# Nanobody variants against a putative pterin-4-alpha-carbinolamine dehydratase

The nanobody covers a patch of beta strands and neighbouring loops on its target, a putative pterin-4-alpha-carbinolamine dehydratase. The strands mix aromatic, aliphatic and charged residues, and the loops expose backbone groups for hydrogen bonding. All structures and outcomes described here are computed predictions, not experimental measurements.

Target sequence: MTEKLSDTARKTMLEPLFATGWEMVEGRDALKKSFNFKHFNAAFGWMTRVAMFAEKWDHHPEWFNVYNRVDVVLTTHDVGGLSTLDAKLARKMDGLAGLTGNS

Starting nanobody: QLQLVESGGGLVQPGGSLRLSCAASGFTFSVSYSAWVRQPHGKGLEYIAQIAEITGKPYYSDSVKGRFTISRDNAKNTLYLQMNSLKPEDTAMYYCAKSAFTDEGYKTYKGQGTQVTVSS

In silico complex, binder last:
């Protein structure tokens, strides 16, 4: 059962994400981050790895790719805001980006 | 050139109703998300009603659920908020917000707001 983050959970789960470049979307209880890769293959490869975890967790990002850039928005529509699944996927995205040479 | 203009605010007694409108112009790209966001004086923004543009499914905060209804008329590029059973705690500046993926990243656009005051 998915719940919107409590005030306490927001402090513990979101502040580390802000330190790695995630931001709140203005006017929406959602996280955003742009990832830039060396070229399209790196970006798309990263997206395919993220997609495997998104499918495993049944939690999918809103995202947009043009060439080497992937813009990501994370939120949980069923609860109208951020949930632990958003934070979990955000951390995985950061981790996988380190493996693809996000230079 | 991109503009969101809210209207329909005003002074109303507790238990009353108002309908807010948000006229959009200048958007040449697909909007992914539309919302009504309010800011009580001296406080932060509160997300109260939202609609995912692809599915049309609405979501409401607990503070307004059952009392407020978000809707849209795509032919008029207008977003609406029907507010019923208004309470003094609904007093706030109300903003229409729209978000989209753009060439410069994911951007949120917000209007100037319309004041709603609920008071005897």
């Amino acid at each position: 059962m998915t719940e919107k983050l409590s005030d306490t959970a927001r402090k513990t789960m979101l502040e580390p994400l802000f330190a790695t470049g995630w931001e709140m979307v203005e006017g929406r209880d959602a996280l955003k981050k742009s990832f830039n890769f060396k070229h399209f293959n790196a970006a798309f490869g990263w997206m395919t790895r993220v997609a495997m975890f998104a499918e495993k967790w049944d939690h999918h990002p809103e995202w947009f790719n043009v060439y080497n850039r992937v813009d990501v928005v994370l939120t949980t529509h069923d609860v109208g805001g951020l949930s632990t699944l958003d934070a979990k996927l955000a951390r995985k995205m950061d981790g996988l980006a380190g493996l693809t040479g996000n230079s | 050139q991109l503009q969101l203009v809210e209207s329909g605010g005003g002074l109303v007694q507790p238990g009353g109703s108002l309908r807010l409108s948000c006229a959009a112009s200048g958007f040449t790209f697909s909007v992914s998300y539309s919302a009504w966001v309010r800011q009580p004086h001296g406080k932060g923004l509160e997300y109260i009603a939202q609609i995912a543009e692809i599915t049309g499914k609405p979501y409401y905060s607990d503070s307004v659920k059952g009392r407020f209804t978000i809707s849209r008329d795509n032919a008029k590029n207008t977003l609406y908020l029907q507010m019923n059973s208004l309470k003094p705690e609904d007093t706030a500046m109300y903003y229409c917000a729209k978000s989209a993926f753009t060439d410069e990243g994911y951007k949120t656009y917000k209007g100037q707001g319309t004041q709603v005051t609920v008071s005897s």

Numbering is sequential along each chain and follows no antibody scheme. At the start, binder F101 lies against target strand residues E62, W63, F64, D71 and V73. Binder Y33, Y47, Y106 and T108 meet the target's V25–D29 loop, while binder Q50 and Y59 reach its H77–G80 loop. Each variant is built on and compared with the template, the best design so far.

## K57E+T108S

The K57E+T108S variant has enhanced predicted binding. Binder position 57 makes no lasting target contact with either residue, and S108 keeps the threonine's contact with target E26 and hydrogen bond to its backbone. These contacts do not explain the gain. Both changes enter the template.

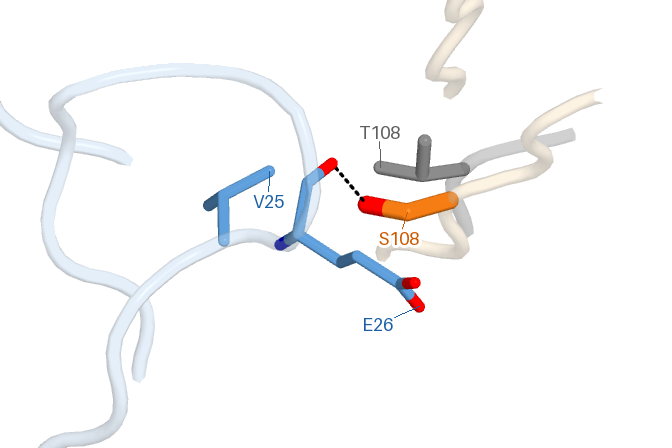
T108S beside target V25 and E26, with the old side chain gray, the new one orange and target residues blue. Only one of the repeated predictions is pictured each time, with dashes for its possible hydrogen bonds; the discussion ignores those that don't recur across predictions.

## G105E+Y106W

Binding-wise, G105E+Y106W is predicted to be severely impaired. In the template, Y106 rests against target V25, K32 and V73 and hydrogen bonds to R28 and, through its own backbone, to K32. Binder G105 grazes target R69 and D71. The variant cannot be placed reliably, perhaps because tryptophan lacks the hydroxyl or glutamate repels target D71.

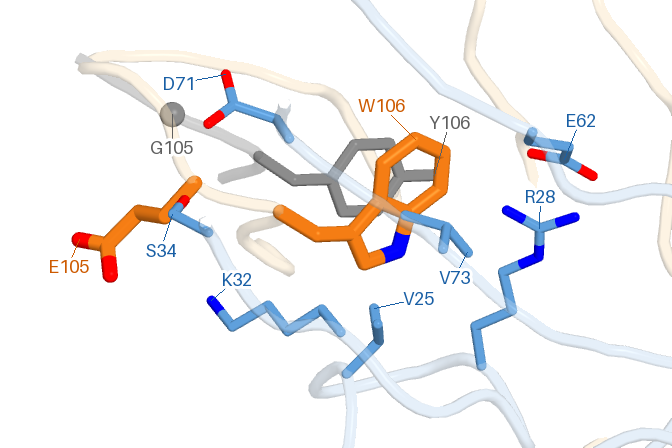
G105E+Y106W overlaid on the template pose, near target V25, R28, K32, D71 and V73.

## Y59F+S99G

Modelled binding strength for Y59F+S99G seems lower than for the template. Binder F59 still touches target V79 and G80 and adds D78, but has no hydroxyl to bond with the V79 backbone. That loss is a plausible cause, although S99G also removes a faint contact with target V25 and R28.

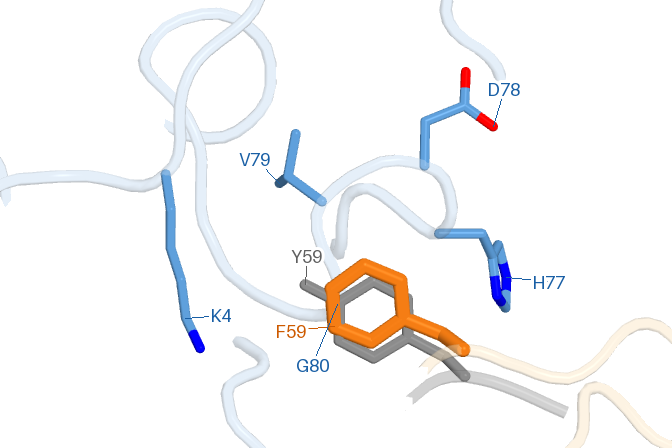
Y59F beside target D78, V79 and G80.

## Q50R+G105W

With Q50R+G105W, predicted binding is greatly diminished. Template Q50 only brushes target G80, as G105 does target R69 and D71. The variant has no dependable binding mode, suggesting that at least one site lacks room for a larger residue.

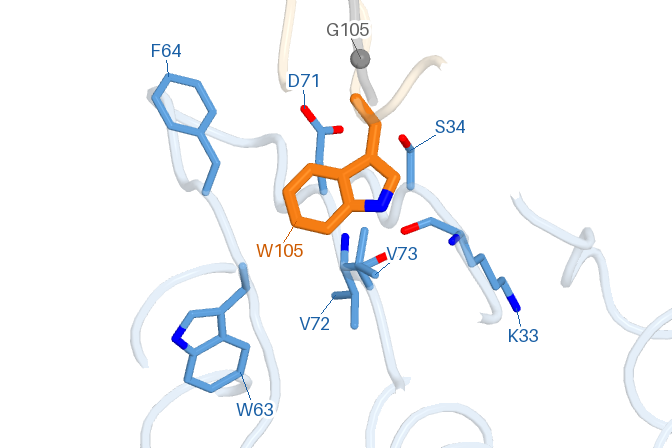
G105W overlaid on the template pose, near target W63, F64, D71 and V73.

## Y33R+S108T

In terms of binding, Y33R+S108T is computed to be much worse, and its position on the target is uncertain. Binder Y33 leans on target R28, so arginine would bring like charges together. This is the likelier problem, since the starting design accommodates T108.

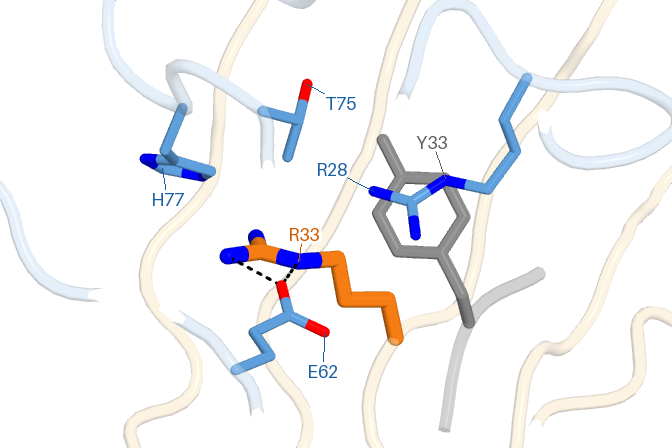
Y33R with target R28, E62, T75 and H77.

## Y33A+T102M

Expected binding strength for Y33A+T102M is far below the template's, and no clear pose emerges. Alanine removes the ring that meets target R28, while methionine lengthens a residue that only skims target R69 and D71. Either could be responsible.

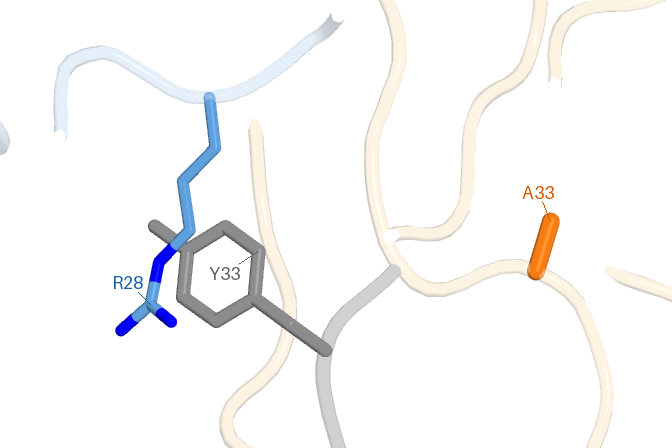
Y33A overlaid on the template pose, beside target R28.

## Y33H+D103R

The Y33H+D103R variant shows enhanced predicted binding. Binder H33 keeps a ring against target R28, and R103 retains the hydrogen bond from its backbone to target R69. Elsewhere, binder Q50 gains a bond to the target G80 backbone. The smaller ring may let the interface settle more closely, but neither change is tested alone. Both join the template.

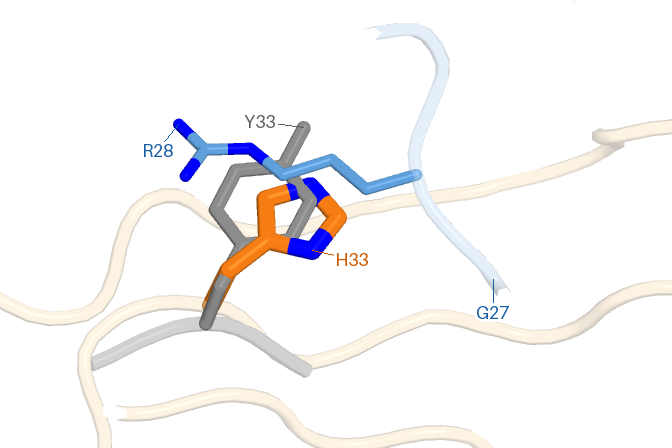
Y33H beside target G27 and R28.

## F101R+S108K

Binding-wise, F101R+S108K is predicted to be badly impaired, with no reliable placement. Arginine puts a charge where binder F101 covers the target's partly hydrophobic strands, and lysine replaces the compact serine at target E26. Lost aromatic packing and crowding are both plausible.

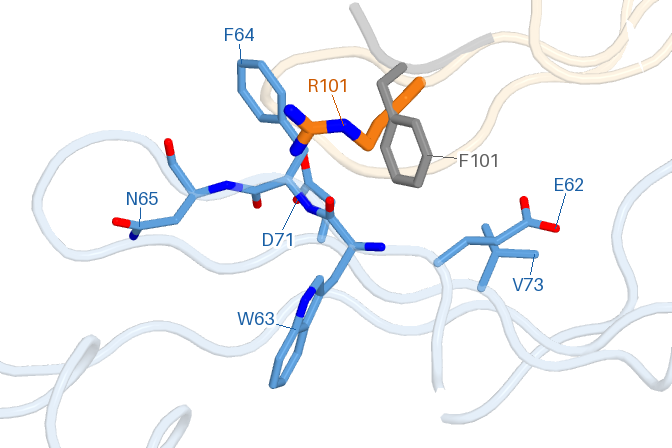
F101R overlaid on the template pose, near target E62, W63, F64, D71 and V73.

## H33Y+E104S

Computed binding strength for H33Y+E104S seems lower than for the template. Binder Y33 still meets target R28, and position 104 remains in marginal contact with target R69. Binder Q50 loses its bond to target G80, which may explain the decline, although the starting design makes that bond with Y33 present.

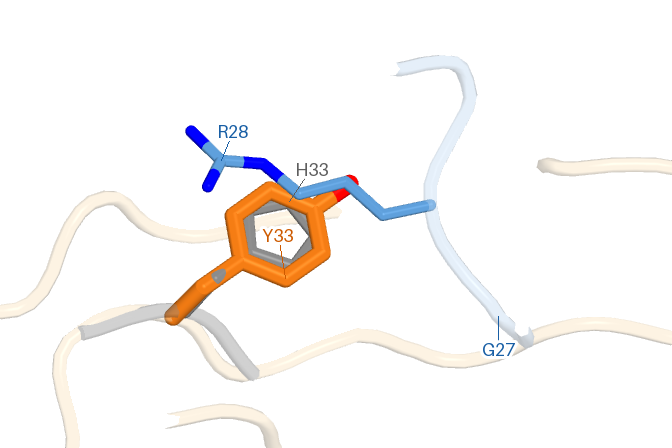
H33Y beside target G27 and R28.

## R103Q+S108R

R103Q+S108R sharply diminishes predicted binding and leaves the pose unresolved. Binder position 103 bonds to target R69 through its backbone, as glutamine could in principle do. Suspicion therefore falls more on the long arginine replacing S108 against target E26, despite its complementary charge.

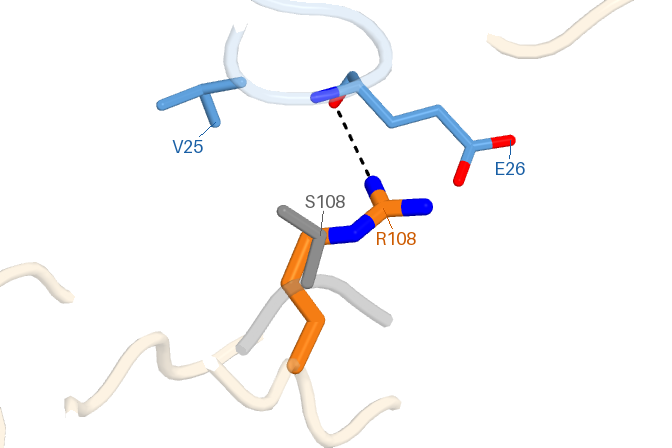
S108R beside target V25 and E26.

## Y59I+F101K

For binding, Y59I+F101K is modelled as heavily impaired, and no trustworthy complex results. Isoleucine cannot make the tyrosine's bond to target V79, and lysine offers the target strands no flat, nonpolar face. Two separate anchors are probably weakened at once.

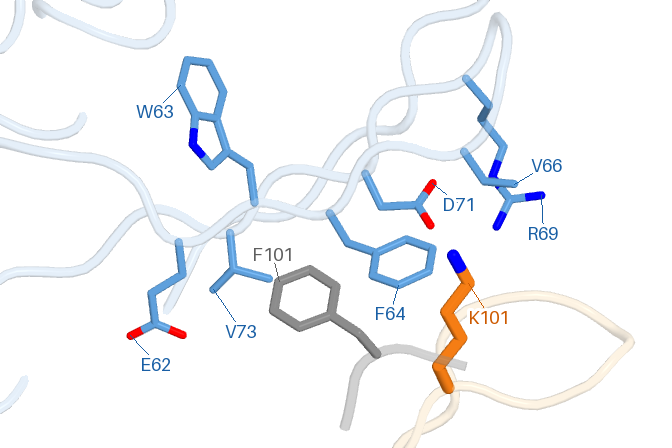
F101K overlaid on the template pose, near target E62, W63, F64, D71 and V73.

## Y59R+Y106R

Predicted binding strength for Y59R+Y106R falls far below the template's, with no settled orientation. Both tyrosines supply packing and hydrogen bonds that flexible arginines may not reproduce. Binder R106 could also be repelled by target R28 and K32.

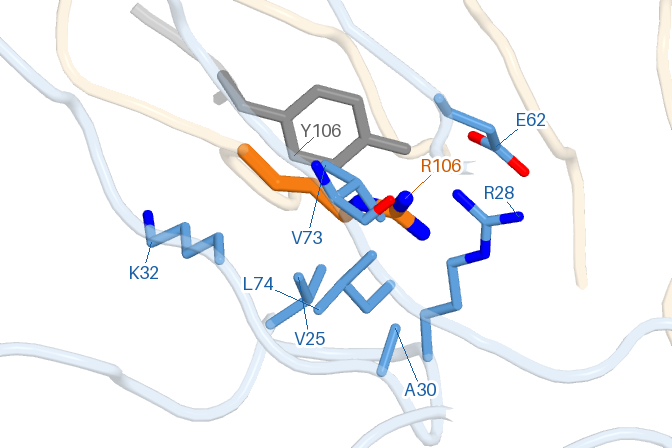
Y106R overlaid on the template pose, near target V25, R28, K32 and V73.

## A52D+S108T

The A52D+S108T variant has diminished predicted binding. Binder D52 hydrogen bonds to target H77, where alanine has no persistent contact, and T108 preserves the interactions with target E26. However, binder Y106 loses both its packing and its backbone bond with target K32, which may outweigh the new bond.

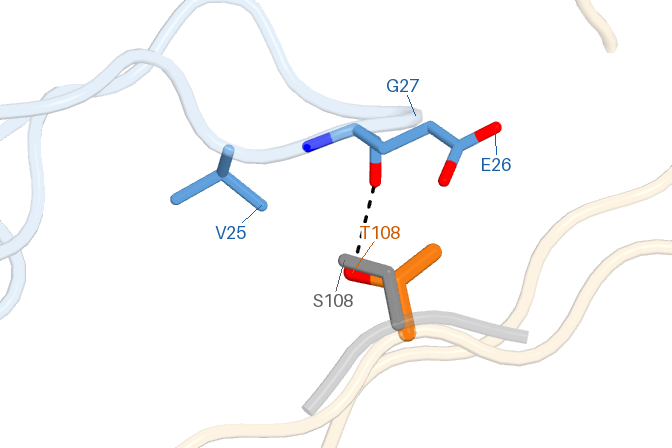
S108T beside target V25, E26 and G27.

## Y59R+R103Y

Binding-wise, Y59R+R103Y is predicted to be strongly impaired. Binder R59 bonds to the target D78 backbone but gives up the tyrosine's bond to V79 and packing against V79 and G80. Binder Y103 keeps the backbone bond to target R69 and adds contact with V66, so position 59 is the more likely source of the loss.

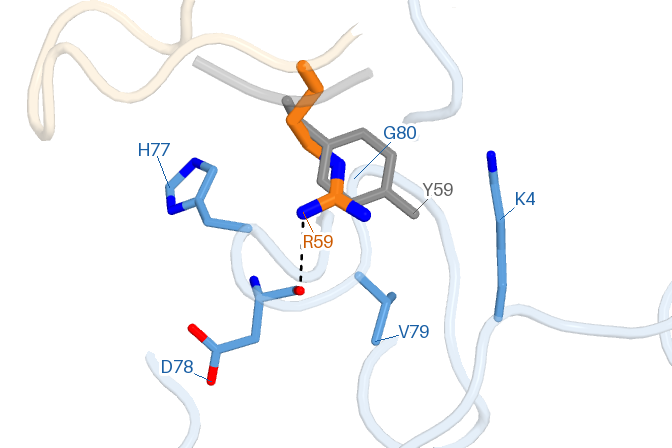
Y59R beside target D78, V79 and G80.

## H33Y+Y59L

Modelled binding strength for H33Y+Y59L seems lower than for the template. Binder Y33 stays against target R28, while L59 touches target G80 but loses both interactions with V79. The bond from binder Q50 to target G80 again disappears, suggesting a looser hold on this loop.

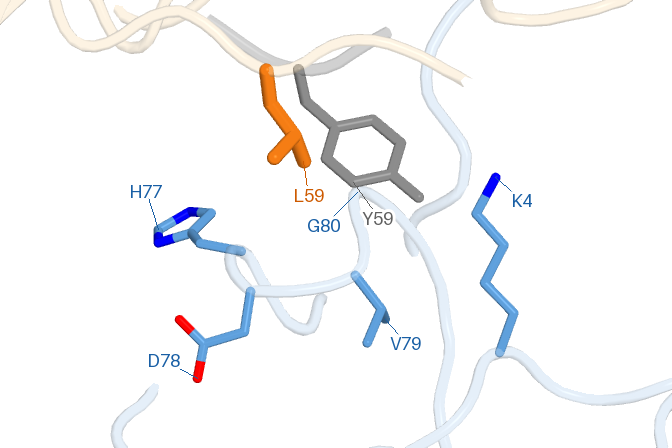
Y59L beside target D78, V79 and G80.

## Q50Y+F101Y

With Q50Y+F101Y, predicted binding is greatly diminished, and the nanobody's placement is unclear. One change puts a bulky ring where binder Q50 touches and bonds to target G80. The other adds a hydroxyl that may be costly to bury against the target strands. Their effects cannot be separated.

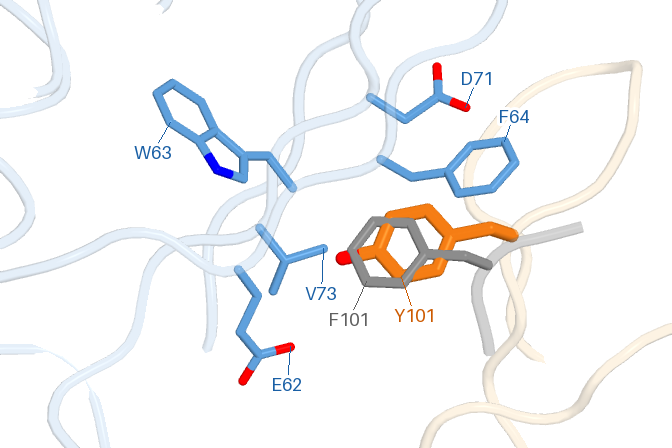
F101Y with target E62, W63, F64, D71 and V73.

## The resulting design: Y33H+K57E+D103R+T108S

The best design carries Y33H+K57E+D103R+T108S. It is predicted to bind far better than the starting nanobody, with moderate confidence in the modelled interface.

Final nanobody: QLQLVESGGGLVQPGGSLRLSCAASGFTFSVSHSAWVRQPHGKGLEYIAQIAEITGEPYYSDSVKGRFTISRDNAKNTLYLQMNSLKPEDTAMYYCAKSAFTREGYKSYKGQGTQVTVSS

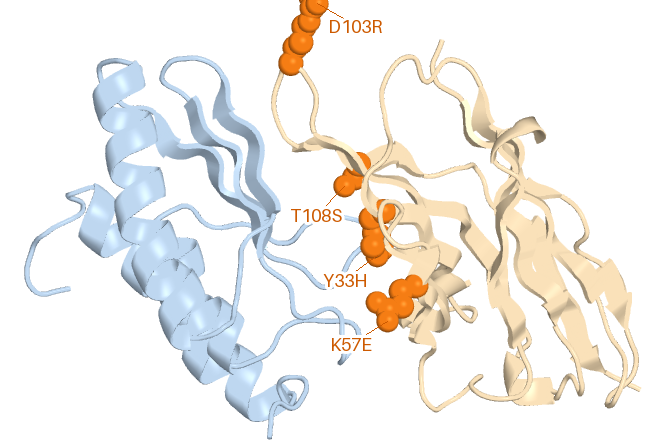
The final complex, with the target pale blue, the binder pale orange and side chains that differ from the start as orange spheres.

The predictions favor an aromatic core on the binder: phenylalanine at 101 against the target strands, tyrosine at 106 bridging target V25, R28, K32 and V73, and tyrosine at 59 bonding to the target V79 backbone. Around it they favor modestly sized polar residues: histidine at 33 against target R28, glutamine at 50 bonding to target G80, and serine at 108 beside target E26. Binder position 103 holds target R69 through its backbone, a bond that aspartate, arginine and tyrosine all make. Binder V37, Y47 and A97 also cover target G27, but are untested.

Because every variant pairs two changes, these preferences are inferences. The predictions argue against long, positively charged side chains at binder positions 33, 59, 101, 106 and 108, against added bulk at 50 and 105, and against gaining a new hydrogen bond at the expense of the existing tyrosine contacts.